# Fitting a Small Helical Binder to a Basic, Loop-Rich Site on Octanoyltransferase

The target is octanoyltransferase from Myxococcia; the sequence shown may be only one domain of it. Its site poses a mixed chemical problem. Positively charged side chains invite acidic partners, greasy patches call for nonpolar ones, and several loops expose backbone that only a well-placed polar group can satisfy. A binder has to meet all three demands at once, using side chains from the same few helical turns.

No binding was measured for this document: the structures and the outcomes alike are computed.

Target sequence: MTTHPLAWDNLGVVPYEEAWTKQKSLRAQRIEGKIPDTMLLLQHPPTITLGRLRGEKSLRKPIETLETEGVHVVRSDRGGDATLHAPQQLVGYLIVHLRDRKLPQFVEAIAGAFCTYFSSFGLDAYYDHKYPGVWIGNNKIVAFGFHLHQNVTMHGFACNIDTDLSLFDLIIPCGLNDKGVTSLVKETQKDIAIEDVVTPIAVSIADALGQRPHRGLTPAEGS

Starting binder sequence: MKEKFENFLQDLASILAEFMRYASNPKEYGITKEELLNNFERAFEGKFEQFMFENADEIDDELEKEFEKEFKGFLEKGAEELRKKMQ

The binder, a minibinder of 87 residues, met the target mainly through helices 2 and 3. In the starting model, binder Phe48 lay against target Leu53, and binder Phe53 filled a patch formed by target Leu103, Pro104 and Val107. Around them, binder Glu45, Asp57, Glu64 and Glu68 formed salt bridges with target arginines and a lysine. Each variant below was built on the current lead, which at the outset was this starting design.

## Helix 3 at the His149 strand, and the end of helix 2

The first variant carried the substitution D61L. Binder Asp61, on helix 3, hydrogen-bonded to target His149 and rested against it. Entry for D61L: relative to the current lead, predicted binding improved. Leu61 gave up the hydrogen bond but kept its contact with His149. A plausible reason is that a nonpolar side chain suited packing against this residue better than a charged one. D61L was carried forward as the new current lead.

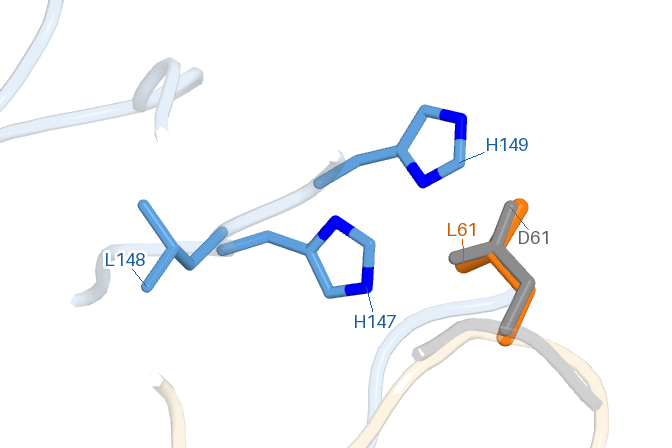
Close-up of D61L beside target His147, Leu148 and His149, with the old side chain in gray, the new one in orange and the target's residues in blue. Throughout, dashed lines are the polar contacts of just the one model drawn; the discussion ignores those that don't recur across predictions.

The next variant was E54R, on helix 2. Binder Glu54 made only marginal contact with target Pro104. There was reason to expect that E54R made binding to the target weaker. Arg54 touched Pro104 just as lightly, and binder Glu64 picked up a salt bridge with target Arg52, so the contacts do not explain the loss. One possibility is that another positive charge was unwelcome near an already basic surface. The current lead stayed as it was.

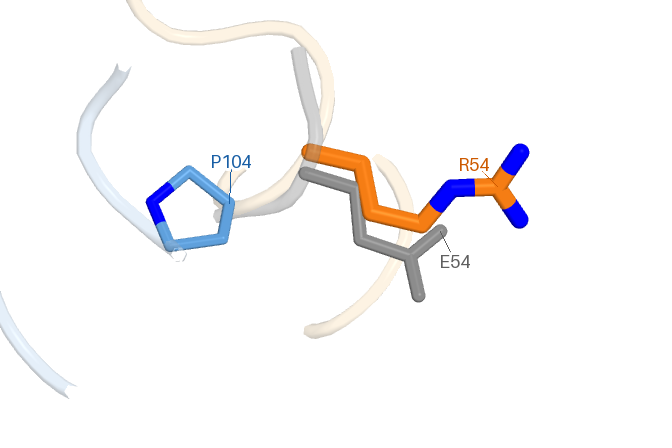
Close-up of E54R near target Pro104.

## Helix 2 between the glycine loop and Lys102

Two helix 2 substitutions were then made together, E49S and D57W. Binder Glu49 packed against target Gly79 and Gly80, with its side chain hydrogen-bonded to the backbone of Gly80. Binder Asp57 lay against target Lys102 and formed a salt bridge with it. What the pair did, basically, was reduce predicted binding by a large margin. The model no longer settled on a reliable placement, so no new contacts can be described. Both changes removed an acidic group from a basic site, which may have contributed, but this variant could not divide the blame. The lead was kept.

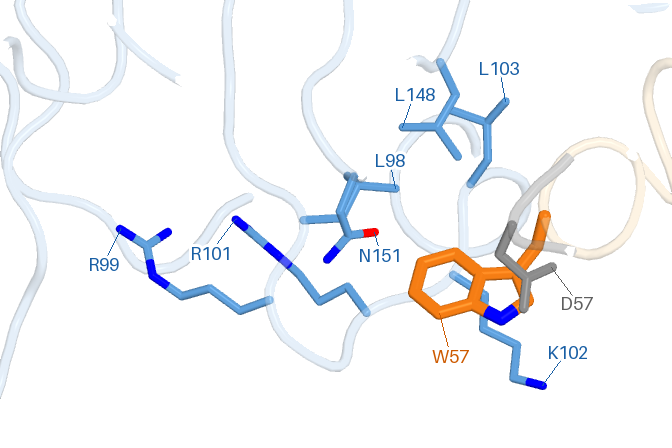
Close-up of D57W, with target Leu98, Arg99, Arg101, Lys102, Leu103, Leu148 and Asn151.

The variant F48L changed a helix 2 residue whose aromatic ring packed against target Leu53. On the matter of F48L, predicted binding suffered badly. Once more the binder had no dependable position in the model. Leucine is nonpolar too, but smaller and without a ring, so it probably covered Leu53 less fully. The substitution was not kept.

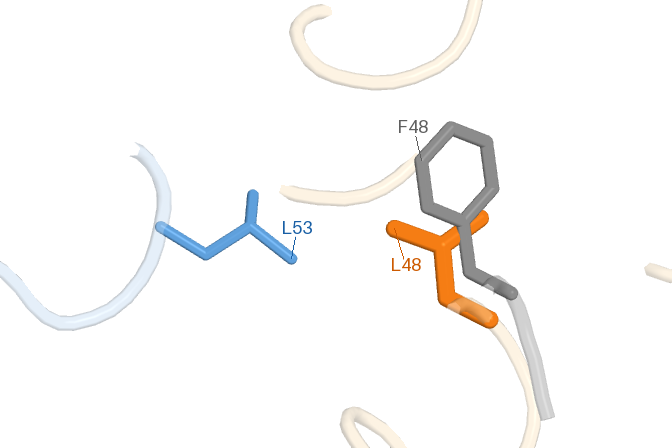
Close-up of F48L at target Leu53.

D57W was next made alone, again replacing the aspartate paired with target Lys102. The D57W variant, set against the current lead, was a far weaker predicted binder of the target. Its placement was also unreliable. Tryptophan is much bulkier than aspartate, and this tight spot may not have had room for it. The result shows that D57W was enough by itself to cause a large predicted loss; the share of E49S in the earlier pair remained unknown. The lead did not change.

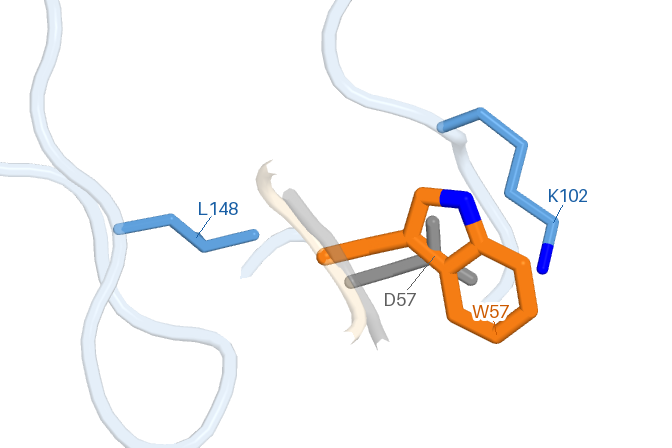
Close-up of D57W beside target Lys102 and Leu148.

## The Cys174 loop and the His149 strand

The variant R42D altered a helix 2 residue that, in the current lead, lay against target Cys174. Entry for R42D: relative to the current lead, predicted binding deteriorated sharply. No trustworthy set of new contacts emerged. Aspartate is much shorter than arginine, so it may have failed to reach the loop. Arg42 was retained.

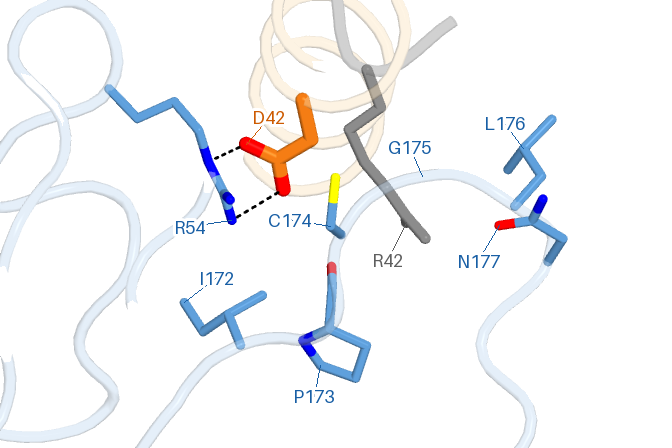
Close-up of R42D, with target Arg54, Ile172, Pro173, Cys174, Gly175, Leu176 and Asn177.

The next substitution, L61T, returned to the helix 3 leucine that packed against target His149. There was reason to expect that L61T made binding to the target weaker. Thr61 only grazed His149. Elsewhere, binder Glu64 gained a salt bridge with target Arg52, while binder Glu41 lost one with target Arg54. Threonine is smaller and more polar than leucine, which probably explains the thinner contact. Leu61 stayed in the lead.

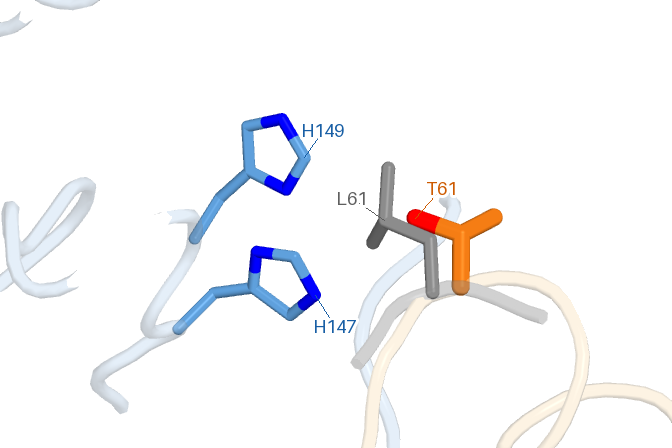
Close-up of L61T beside target His147 and His149.

## The glycine loop and the Lys102 pocket

The variant E49K reversed the charge of the helix 2 glutamate that packed against target Gly79 and Gly80 and hydrogen-bonded to the backbone of Gly80. What E49K did, basically, was reduce predicted binding, and by a large amount. The model gave no reliable pose. A positive charge in place of a negative one was probably a poor match for this basic site. The lead was unchanged.

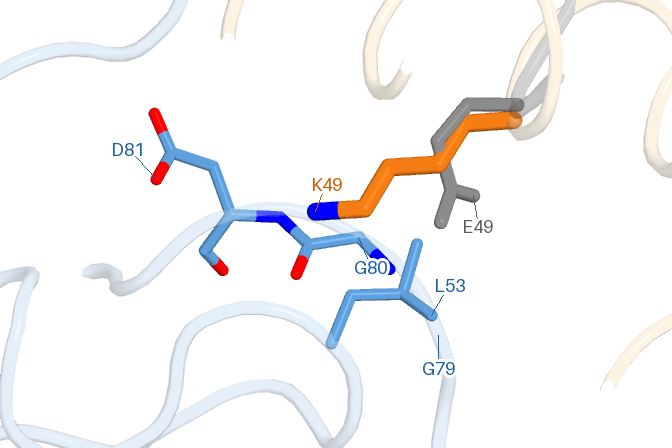
Close-up of E49K, with the variant laid onto the earlier design's pose, near target Leu53, Gly79, Gly80 and Asp81.

E49V put a nonpolar side chain at the same position, in place of the same packing and hydrogen bond. On the matter of E49V, predicted binding suffered severely. The new arrangement was again too uncertain to read. Valine's side chain cannot hydrogen-bond, so it could not have replaced the link to Gly80. Glu49 was kept.

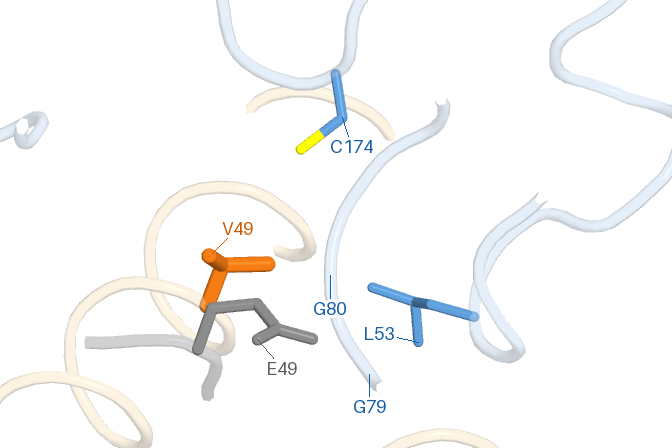
Close-up of E49V, with target Leu53, Gly79, Gly80 and Cys174.

The variant D57N replaced the aspartate that packed against target Lys102 and formed a salt bridge with it. The D57N variant, set against the current lead, was a stronger predicted binder of the target. Asn57 hydrogen-bonded through its side chain to the backbone of target Arg101 and Leu103, and it packed against Lys102 and Leu148. Binder Glu64 also gained a salt bridge with target Arg52. Asparagine is close to aspartate in size, and its backbone hydrogen bonds may have more than repaid the lost salt bridge. D57N joined D61L in the new current lead.

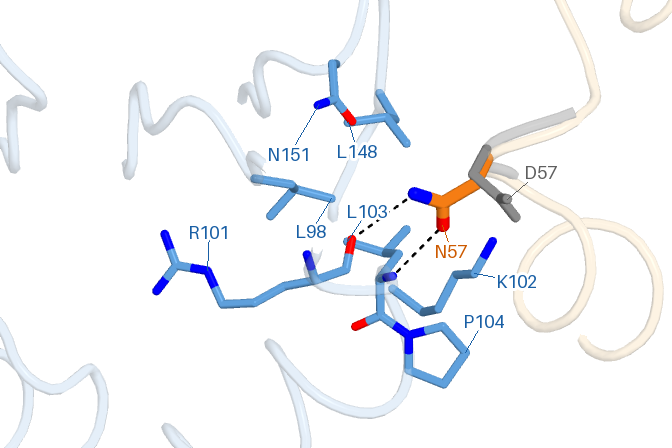
Close-up of D57N, with target Leu98, Arg101, Lys102, Leu103, Pro104, Leu148 and Asn151.

## The Lys130–Tyr131 loop and the outer face of helix 3

The next variant combined G46H and E54R, both on helix 2. Binder Gly46 had no steady contact with the target, and Glu54 only brushed Pro104. Entry for G46H with E54R: relative to the current lead, predicted binding persisted essentially unchanged. His46 hydrogen-bonded to the backbone of target Lys130 and packed against Tyr131, while Arg54 lightly touched Pro104 and His129. Binder Gln50 gained a hydrogen bond to the backbone of Lys130, but Arg42 lost its packing against Cys174. Gains and losses may have cancelled, though the pair cannot show which substitution did what. Neither was carried forward.

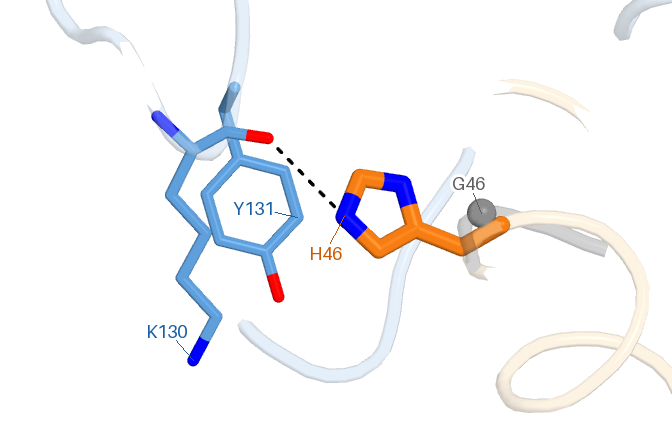
Close-up of G46H beside target Lys130 and Tyr131.

K65R changed a helix 3 lysine that had no steady contact with the target. There was reason to expect that K65R made binding neither stronger nor weaker. Arg65 had no steady contact either. Both side chains are positively charged, so little of consequence had probably changed. The lead kept Lys65.

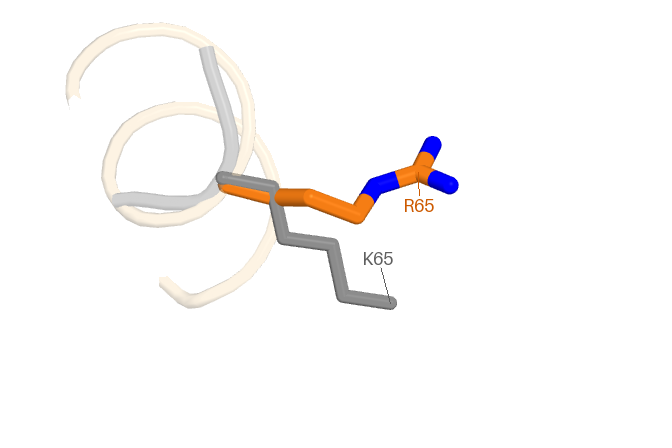
Close-up of K65R, where no target residue is close enough to be drawn.

## The Pro173–Leu176 loop, the glycine loop and the greasy patch

R42E and E49I were then introduced together on helix 2. In the current lead, Arg42 hydrogen-bonded to the backbone of target Pro173 and packed against Cys174 and Gly175. Glu49 packed against Leu53, Gly79 and Gly80 and hydrogen-bonded to the backbone of Gly80. What the pair did, basically, was reduce predicted binding drastically. Glu42 still packed against Cys174 and Gly175, and it hydrogen-bonded to the backbone of Gly175 and Leu176. Ile49 touched only Gly80, and binder Glu68 lost its packing against Leu53. Isoleucine's side chain cannot hydrogen-bond, a likely part of the cost, but the two effects were not separated. The lead stood.

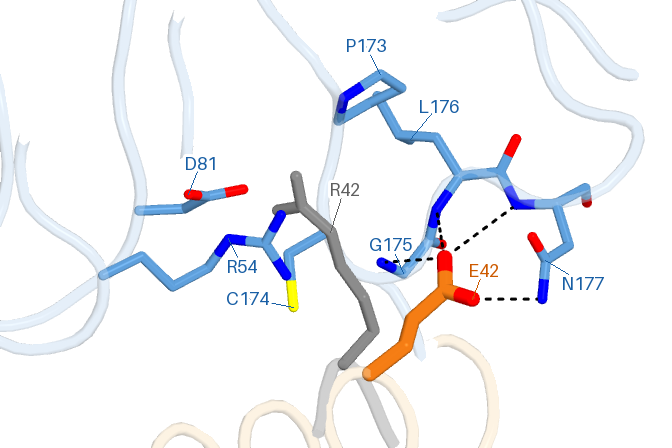
Close-up of R42E, with target Arg54, Asp81, Pro173, Cys174, Gly175, Leu176 and Asn177.

The variant E49N tested a smaller polar side chain in place of Glu49 and its contacts with Leu53, Gly79 and Gly80. On the matter of E49N, predicted binding suffered plainly. Asn49 packed against Gly80 alone, without the hydrogen bond. Binder Asn39 gained contact with target Leu176, while Glu68 lost its contact with Leu53. Asparagine is shorter than glutamate and uncharged, so it probably engaged the loop less well. Glu49 remained.

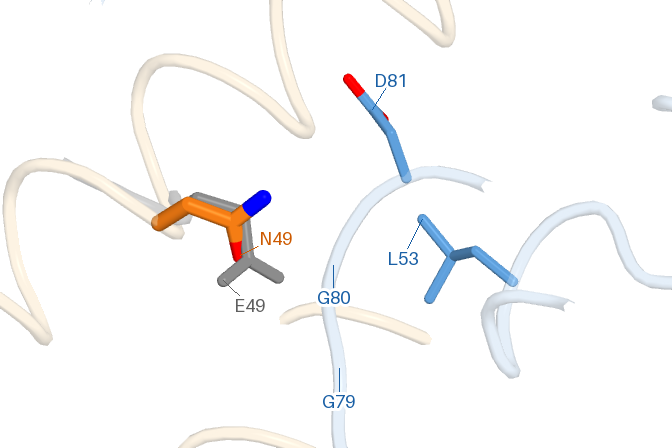
Close-up of E49N, with target Leu53, Gly79, Gly80 and Asp81.

Another helix 2 pair followed, R42N and F53E. Arg42 was bound to the Pro173–Gly175 loop as before, and Phe53 packed against target Leu103, Pro104 and Val107. The R42N and F53E variant, set against the current lead, was a far weaker predicted binder of the target. It had no position firm enough to yield new contacts. A charged glutamate was probably ill suited to a nonpolar patch, but the pair does not isolate that effect from the loss of Arg42. Neither change was adopted.

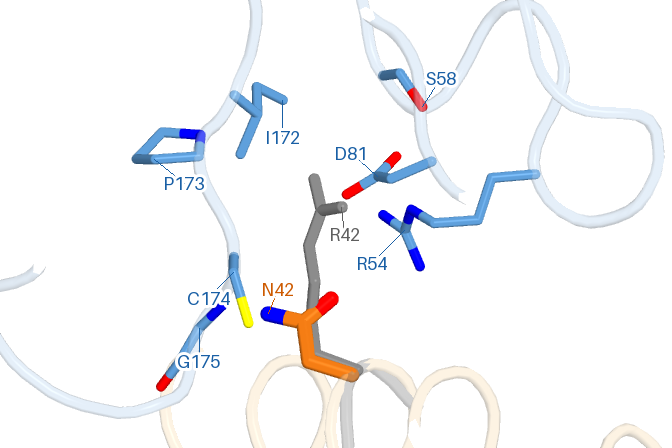
Close-up of R42N, with the variant laid onto the earlier design's pose, near target Arg54, Ser58, Asp81, Ile172, Pro173, Cys174 and Gly175.

## The Lys130–Pro132 loop

The next variant paired G46H with Q50L, on helix 2. Gly46 had no steady target contact, and Gln50 made only slight contact with target His129 and Pro132. Entry for G46H with Q50L: relative to the current lead, predicted binding improved. His46 hydrogen-bonded to the backbone of Lys130 and packed against Tyr131. Leu50 packed against Pro132, which Phe53 now reached too, while Arg42 lost its packing against Cys174. Nonpolar leucine plausibly suited Pro132 better than glutamine did, but the credit belongs to the pair. Both substitutions entered the lead.

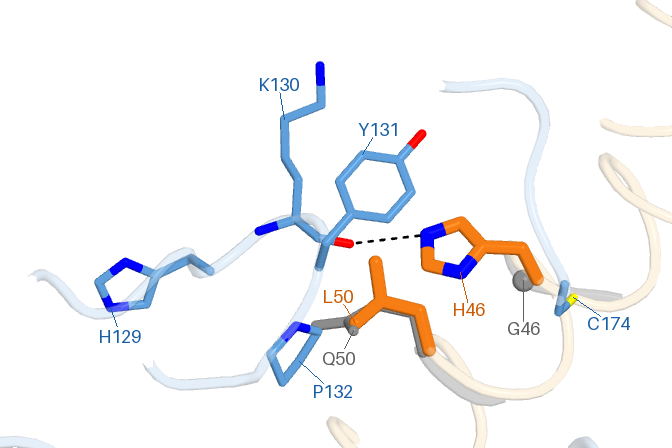
Close-up of G46H and Q50L, with target His129, Lys130, Tyr131, Pro132 and Cys174.

This variant was the overall best. It carried D61L, D57N, G46H and Q50L, and was predicted to bind far better than the starting design.

Final binder sequence: MKEKFENFLQDLASILAEFMRYASNPKEYGITKEELLNNFERAFEHKFELFMFENANEIDLELEKEFEKEFKGFLEKGAEELRKKMQ

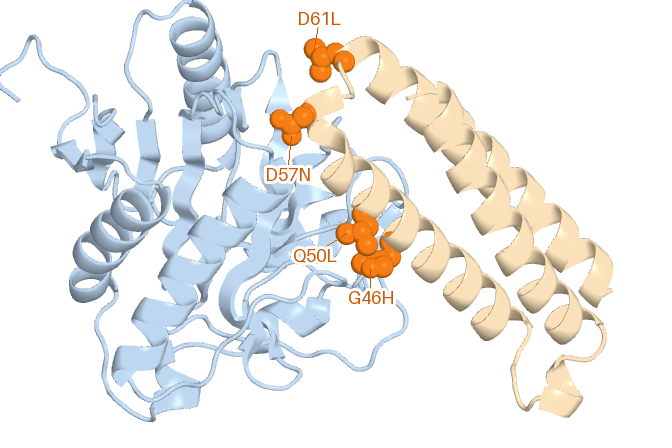
The whole final complex, with the target in pale blue, the binder in pale orange and the side chains that differ from the start as orange spheres.

## What this target wants from a binder

The predictions favor a nonpolar core on helix 2. Phenylalanine at 48 should be kept against target Leu53, since even leucine was much worse. Phenylalanine at 53 suits the Leu103–Pro104–Val107 patch, although its replacement was tried only alongside a change at 42.

Position 49 calls for glutamate, which reaches the glycine loop and hydrogen-bonds to its backbone. Lysine and valine were each far worse there, and asparagine was worse. Position 42 favors arginine at the Pro173–Gly175 loop: aspartate alone was highly unfavorable, while glutamate and asparagine failed only in pairs.

Position 57 rewards a compact side chain that can hydrogen-bond to the backbone of Arg101 and Leu103. Asparagine was preferred to aspartate, and bulky tryptophan should be avoided. At 61, leucine against His149 was favored over both aspartate and threonine.

Histidine at 46 and leucine at 50 are favored together at the Lys130–Pro132 loop; their separate contributions are unresolved. Arginine at 54 offered no predicted benefit, and swapping lysine for arginine at 65 made no difference. Glutamates at 41, 45, 64 and 68 match the target's basic residues in the final model, but none was itself substituted, so their importance remains an inference from charge.